Designing a minibinder against an Hpt domain-containing protein

The target is an Hpt domain-containing protein, with the sequence: MASDALEDRIRQIRLRLEGRLGDLIANLDAALASAPADAAPEGAFDLYTRLHNVSGSAGPVGLPEVGDAARALEELLTPWLKGGPALDGWREAFDGLKAAVAAGSR

The starting design, a 64-residue minibinder, is: SEKEELREEIKDSLKEMLDFIDYVTNGDFPYFSKRTFKKYDESYEDLFILLKLLEEEEEEEEEN

Predicted starting complex, target first:
Amino acid sequence: MASDALEDRIRQIRLRLEGRLGDLIANLDAALASAPADAAPEGAFDLYTRLHNVSGSAGPVGLPEVGDAARALEELLTPWLKGGPALDGWREAFDGLKAAVAAGSR
Amino acid sequence: SEKEELREEIKDSLKEMLDFIDYVTNGDFPYFSKRTFKKYDESYEDLFILLKLLEEEEEEEEEN
């Protein structure tokens, strides 16, 4: 009975997180495609914050691959917090996040 | 144990979330929107509730 309540809450949180992943990926895709070569794109701070939320919360609710991929990308987007451009390697990290999200939704 | 590992993972996640909020509220970061903060706070509440459920299960197991 206690384990059922815990599992139900984990599932609820996971479903809410999964429901947000599509919009996050679409917004990241648009921002990364339009970013200036030497600066952060518009809205970068909010996008970084949303990505950081995924990297911290996905593992505990049963999406560890999503969490790991989100953290890998987040680490390369840290310059966005101060207006700087994404670090080298972000494309591969973003591809990894997209792959992890697609696998989790299957 | 698996529950103990999950509890530590949740605690680490909550600490990272609080540290980030401290960082952005103490810095000169003009674009942290109220909408984004509200959603971030909801995720924090979700993990905090999960931590409380785990602690309640541990207390029940110790009493039995």

All structures and binding changes described here are computed predictions, not experimental observations.

The first mutant pairs I10H with L54F, and predicted affinity is lower. In the starting design, binder I10 on helix 1 rests against target P60, and binder L54 on helix 2 meets target L6. The mutant cannot be placed reliably on the target. A polar ring or a bulkier aromatic may fit these nonpolar contacts poorly, but the effects cannot be separated. The starting design remains the current lead.

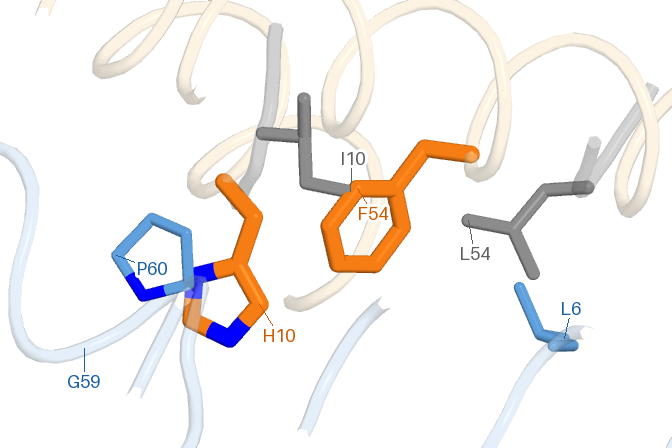
I10H and L54F near target L6, G59 and P60, with old side chains in gray, new ones in orange and target residues in blue. Each close-up shows one of several predicted models, with close polar atoms joined by dashes; some don't hold up in repeat predictions, and the text doesn't count them.

F32P, in the loop between the binder's helices, is expected to hurt badly. The phenylalanine lies against target F45, and with proline the model finds no convincing complex. Proline probably covers less of that hydrophobic surface, and its constrained backbone may also distort the loop.

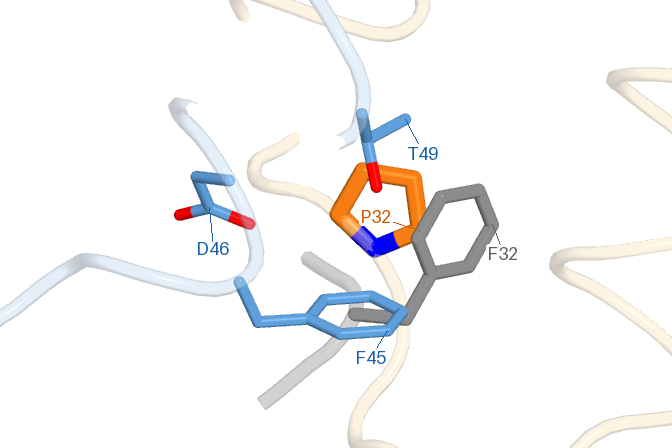
F32P beside target F45, D46 and T49.

With S33G and D46N together, computed binding goes down. The binder's loop residue S33 hydrogen-bonds to target D46 through backbone and side chain. The binder's own D46, on helix 2, touches target I13 and forms a salt bridge with target R16. The swaps remove a hydroxyl and a negative charge, either of which could matter, and the binding geometry becomes uncertain.

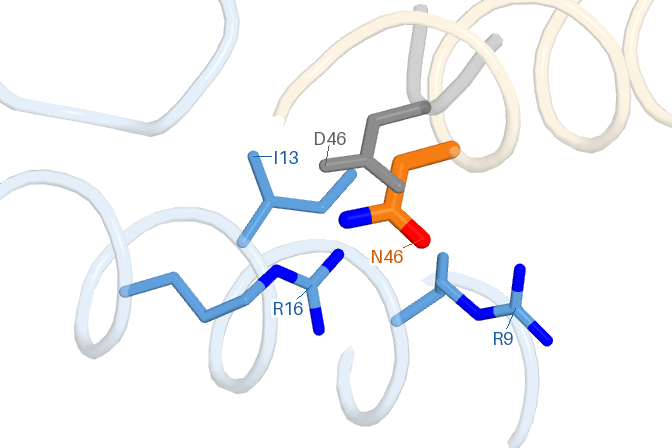
D46N, laid onto the earlier design's pose, near target R9, I13 and R16.

D46S alone is also expected to reduce affinity, and again no dependable pose emerges. Serine is short and neutral, so it cannot replace the binder aspartate's salt bridge to target R16. Together with the previous mutant, this suggests that the charge is useful here.

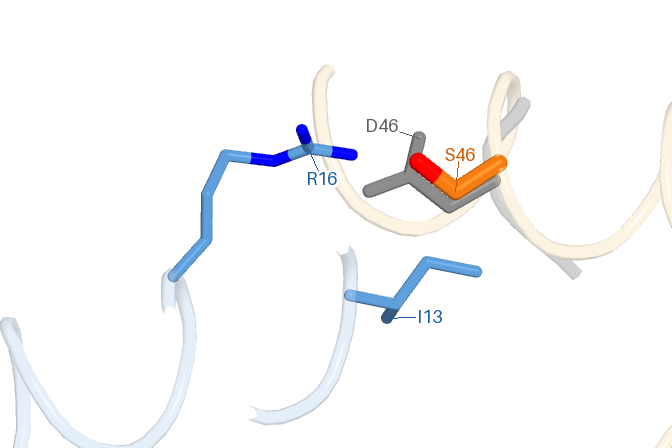
D46S with target I13 and R16, shown on the earlier design's pose.

Predicted affinity decreases sharply with L50W. Binder L50 nestles among target L6, R9 and I10, on the target's first helix. The tryptophan mutant has no well-defined placement, plausibly because the large, rigid indole does not fit a space that suits leucine.

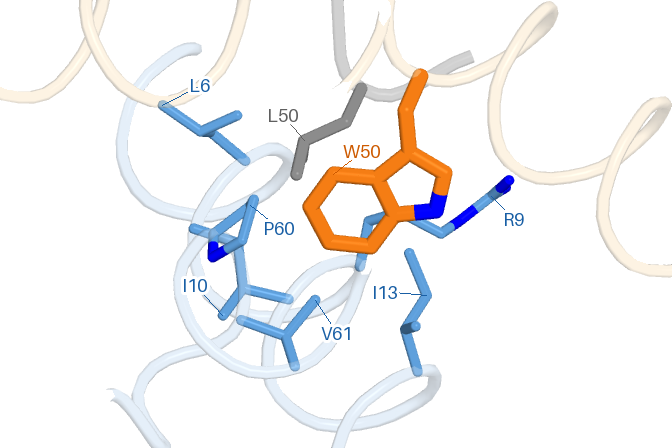
L50W, superposed on the earlier pose, among target L6, R9, I10, I13, P60 and V61.

The combination of K3L and L6A is expected to reduce affinity greatly. Binder K3 only grazes target S3, whereas binder L6 sits against target P60. Shortening that leucine is the more obvious suspect, since alanine offers little surface to the proline ring. However, neither swap is tested alone, and the modelled complex is too uncertain to decide.

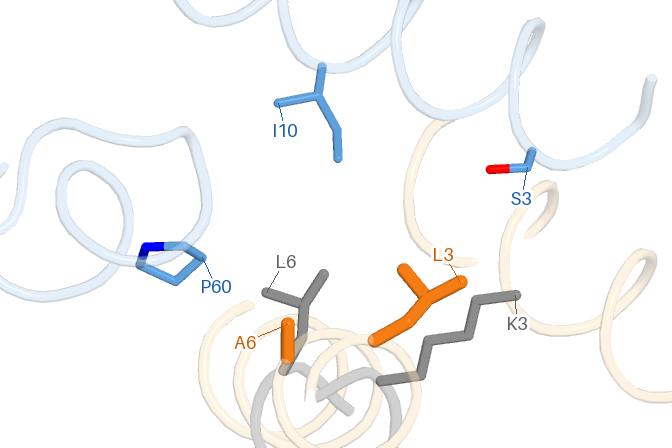
L6A and K3L near target S3, I10 and P60.

Computed binding goes down steeply for E57K. Binder E57, toward the end of helix 2, contacts target A2 and accepts a hydrogen bond from the backbone of target S3. Lysine reverses the charge and cannot accept such a bond, and the mutant does not dock convincingly. An acidic group may suit the target's N-terminal end.

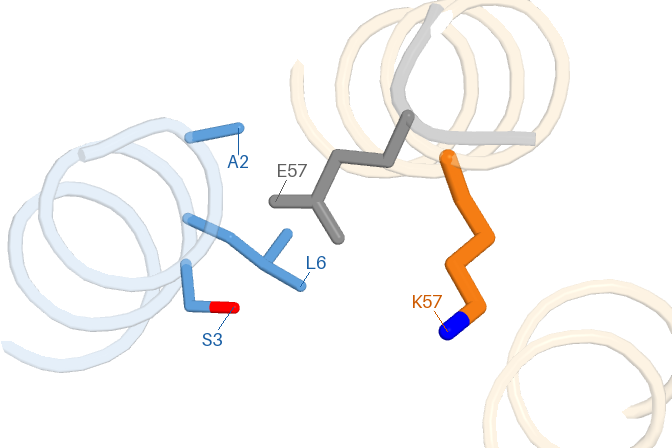
E57K placed on the earlier pose, next to target A2, S3 and L6.

A mutant carrying F29Y and S43K has much lower predicted affinity. Binder F29 reaches from the loop to target F45, L81 and K82, while binder S43 on helix 2 hydrogen-bonds to target N53. One swap adds a hydroxyl to a largely nonpolar contact, and the other puts a long cation in place of a small polar group. Either could be disruptive, and there is no trustworthy pose to inspect.

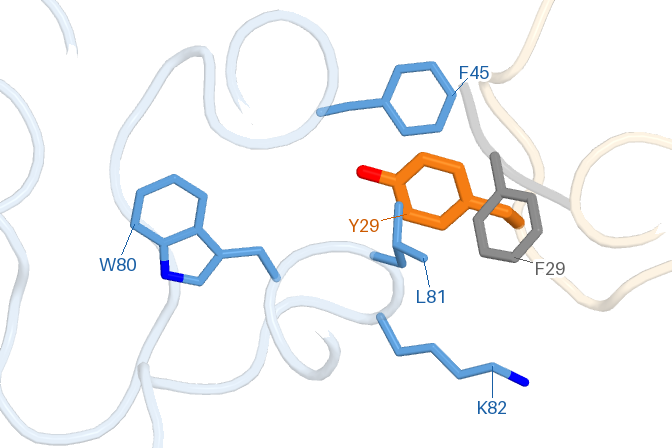
F29Y near target F45, W80, L81 and K82.

Y31K is expected to hurt. This binder loop tyrosine only brushes target F45 and D46, yet the lysine version has no clear binding mode. The direct contacts explain little, though the ring might help shape the loop.

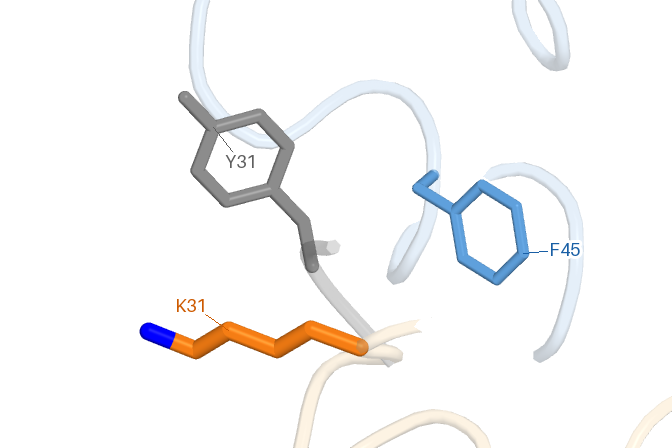
Y31K and target F45, with the mutant laid onto the earlier pose.

With E57L, predicted affinity is far lower, and the binder's position is again unresolved. Leucine could offer nonpolar contact to target A2 but has no polar group for target S3. Since a neutral residue fares poorly as well as a positive one, losing the glutamate probably matters more than gaining lysine did.

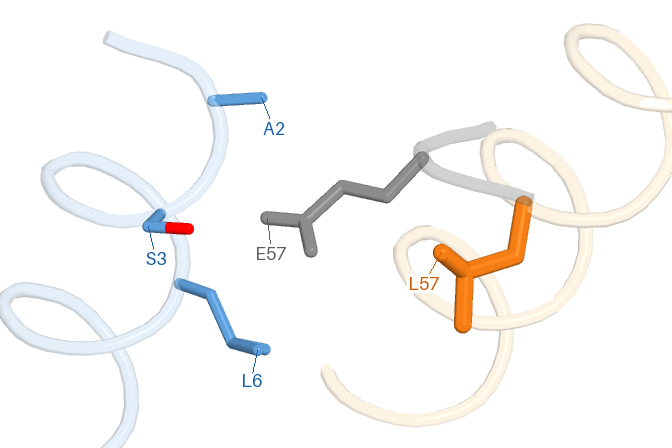
E57L near target A2, S3 and L6, on the earlier design's pose.

F32D brings a large decrease in predicted affinity, with no reliable complex. It replaces the binder ring lying on target F45 with a short carboxylate. That likely sacrifices hydrophobic contact, and it may also bring a negative charge too close to target D46.

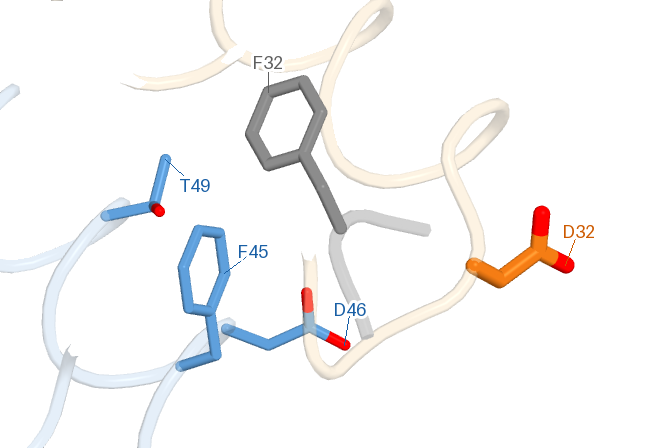
F32D, overlaid on the earlier pose, beside target F45, D46 and T49.

Computed binding also goes down heavily with F32S, which likewise leaves the docking uncertain. Serine is uncharged, so repulsion cannot be the whole story at binder position 32. Proline, aspartate and serine all seem to lack the nonpolar reach needed to cover target F45. No swap so far is kept.

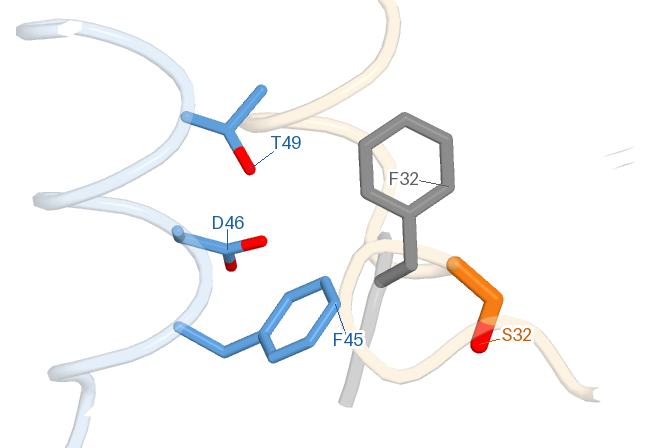
F32S with target F45, D46 and T49, shown in the earlier design's pose.

Predicted affinity is higher when E16K and L53I are made together. Binder E16 forms a salt bridge with target R71, whereas the lysine only skims target H52 and R71. Binder L53 touches target L6 and R9, and the isoleucine keeps just L6. Binder E57 also loses its hydrogen bond to the target S3 backbone, so that bond alone is unlikely to explain the glutamate's value. These losses do not account for the gain, and neither swap can be credited separately. Both are carried forward in what is now the current lead.

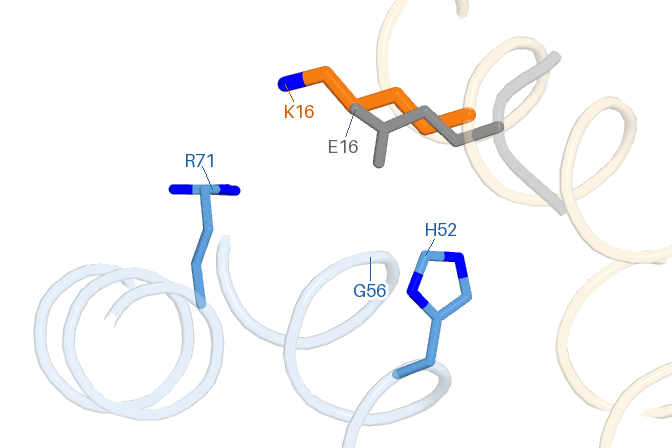
E16K near target H52, G56 and R71.

Adding K39Q is expected to enhance affinity. The lysine on binder helix 2 makes only glancing contact with target N53. The glutamine lies against target R20, and its backbone hydrogen-bonds to target N53. Nearby, salt bridges form between binder E42 and target R20 and between binder R35 and target D23. Removing a positive charge plausibly lets this helix settle closer to the arginine. There are costs: binder R35 approaches the like-charged target R50, binder Y23 leaves target L81, and binder Y40 loses its hydrogen bond to target H52. K39Q joins the current lead.

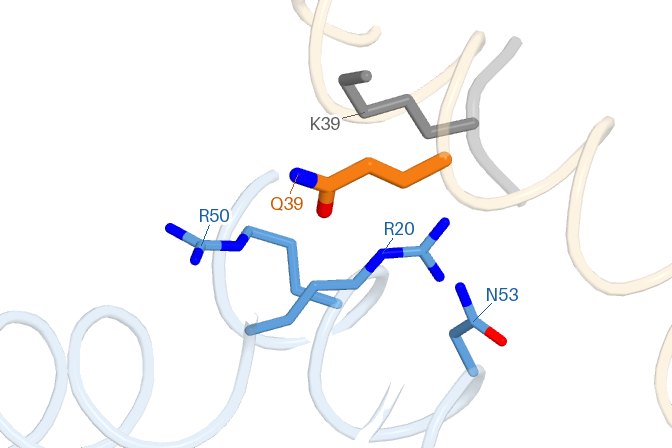
K39Q among target R20, R50 and N53.

Against that design, Y31F with Y40K is expected to hurt severely. Binder Y40 spreads across target T49, H52 and N53, but the lysine makes no lasting contact. Binder position 31 goes from a faint touch on target F45 to none. The binder loop also loosens: F29 leaves target F45, L32's predecessor ring is not spared, and S33 loses its backbone bond to target D46. New contacts from binder S13 to target G56, and from binder M17 and D41 to target N53, evidently do not compensate. Losing the ring at position 40 is the likelier cause, though this pair cannot establish it.

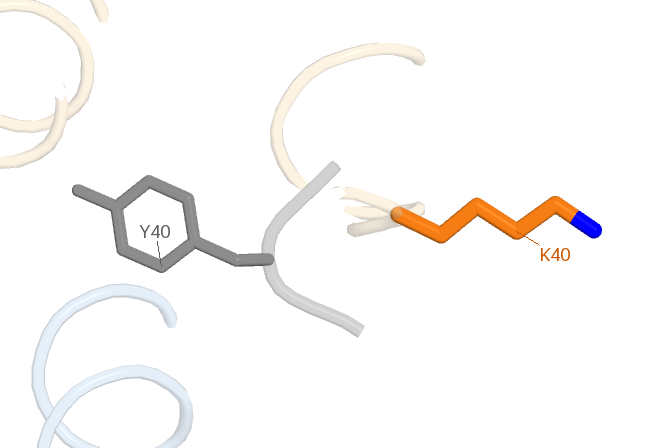
Y40K, with the old binder laid onto the new pose and no target residue close enough to draw.

Y40H on its own makes predicted affinity much lower. Histidine retains only a slight touch on target N53, giving up the tyrosine's contact with target T49 and H52, and binder Q39 loses its backbone bond to N53. A smaller, more polar ring appears unable to fill this central site.

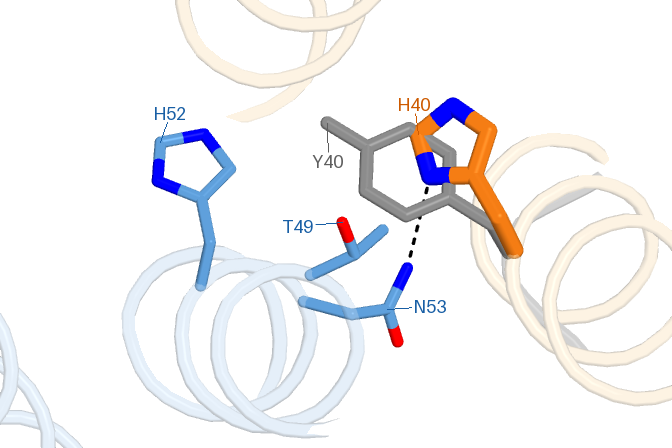
Y40H facing target T49, H52 and N53.

For E56K, computed binding goes down markedly and no credible pose remains. Binder E56 has no persistent contact with the target, so the contacts do not explain the result. An indirect effect of reversing a charge in the binder's acidic tail is possible.

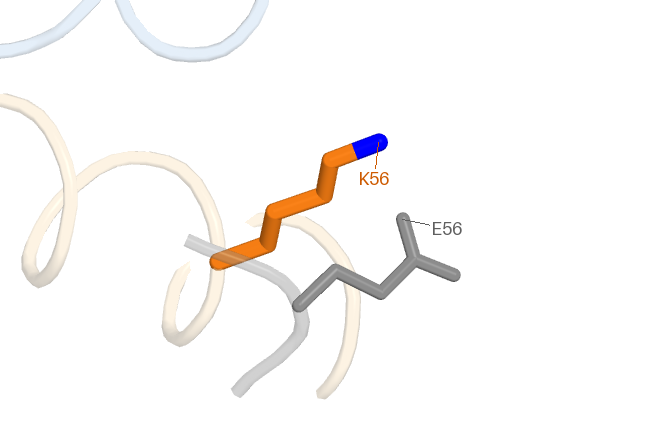
E56K laid onto the earlier pose, with no target residue near enough to be shown.

Predicted affinity increases with F32L. In the current lead, binder F32 touches target F45 and T49. Leucine preserves that packing, while binder M17 gains contact with target N53. Set beside the proline, aspartate and serine mutants, this suggests that the site needs a sizeable hydrophobic side chain but not an aromatic one. Leucine may simply let the binder seat better, and the swap is kept.

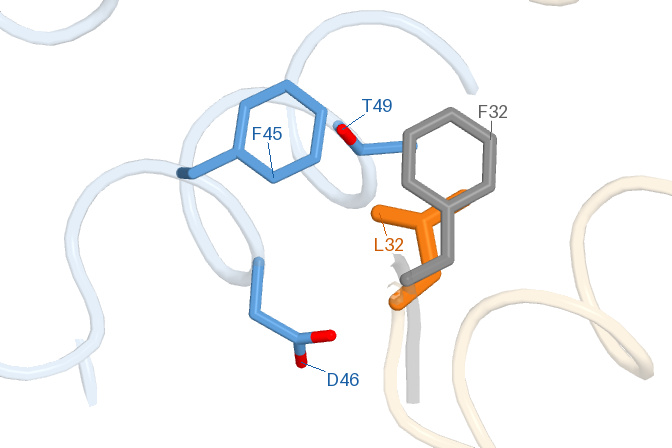
F32L against target F45, D46 and T49.

Combining Y31N and Y40H on this updated lead is expected to reduce affinity substantially. Neither tyrosine nor asparagine at binder position 31 holds a contact with the target. Histidine at binder position 40 again lets go of target T49 and H52 and scarcely reaches N53. Binder M17 loses its packing on target N53 and binder Q39 its backbone bond there, although binder S13 gains contact with target G56. The resemblance to Y40H alone suggests that the histidine is enough to explain the drop. Neither swap is kept.

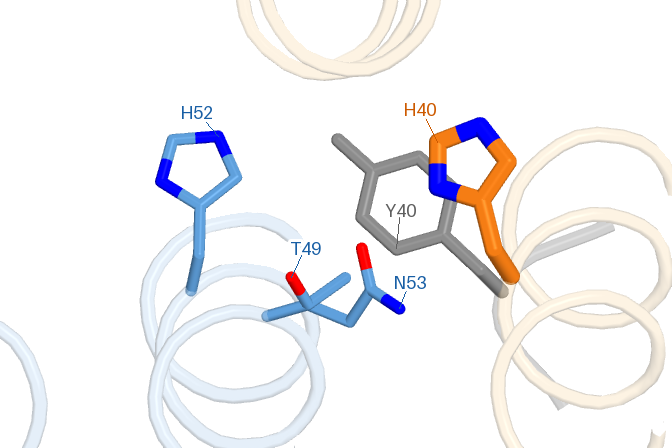
Y40H in the double mutant, near target T49, H52 and N53.

The best design overall carries E16K, F32L, K39Q and L53I. Its predicted affinity is far higher than that of the starting design, and its interface is modelled with confidence. Its sequence is: SEKEELREEIKDSLKKMLDFIDYVTNGDFPYLSKRTFKQYDESYEDLFILLKILEEEEEEEEEN

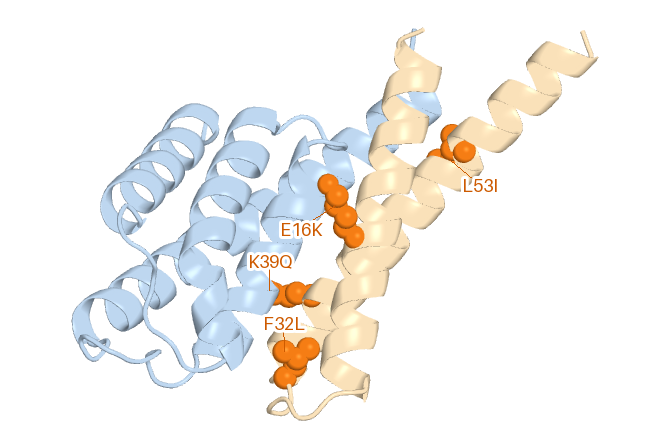
The whole final complex, with the target in pale blue, the binder in pale orange and side chains that differ from the start as orange spheres.

For this target, the predictions favor hydrophobic cover along the surface running from target F45 to N53. Binder F20, V24, F29, P30 and L32 supply it around target F45, Y48, T49 and L81, and binder Y40 spans target T49, H52 and N53. Position 32 does best with leucine and poorly with proline or small polar residues. Position 40 favors tyrosine over histidine and probably over lysine.

At the other end of the interface, the modelled complex uses aliphatic side chains. Binder L6, I10 and L47 meet target P60, while binder L50, I53 and L54 line the target's first helix around L6, R9 and I10. Tryptophan at binder position 50 is strongly disfavored. The evidence at binder positions 6, 10 and 54 comes only from paired swaps.

Among polar contacts, the predictions favor aspartate at binder position 46 opposite target R16, and neutral glutamine at position 39 beside target R20, which pairs with binder E42. Binder S33 and T36 hydrogen-bond to target D46, and binder S43 to target R20 and N53. Binder E57, which hydrogen-bonds to target S3 in the final model, is worth retaining. Lysine is disfavored at binder positions 31, 56 and 57, even though the first two make little or no direct contact. Charge matching is an incomplete guide, however: the design with the best predicted affinity leaves binder K16 near target R71 and binder R35 near target R50.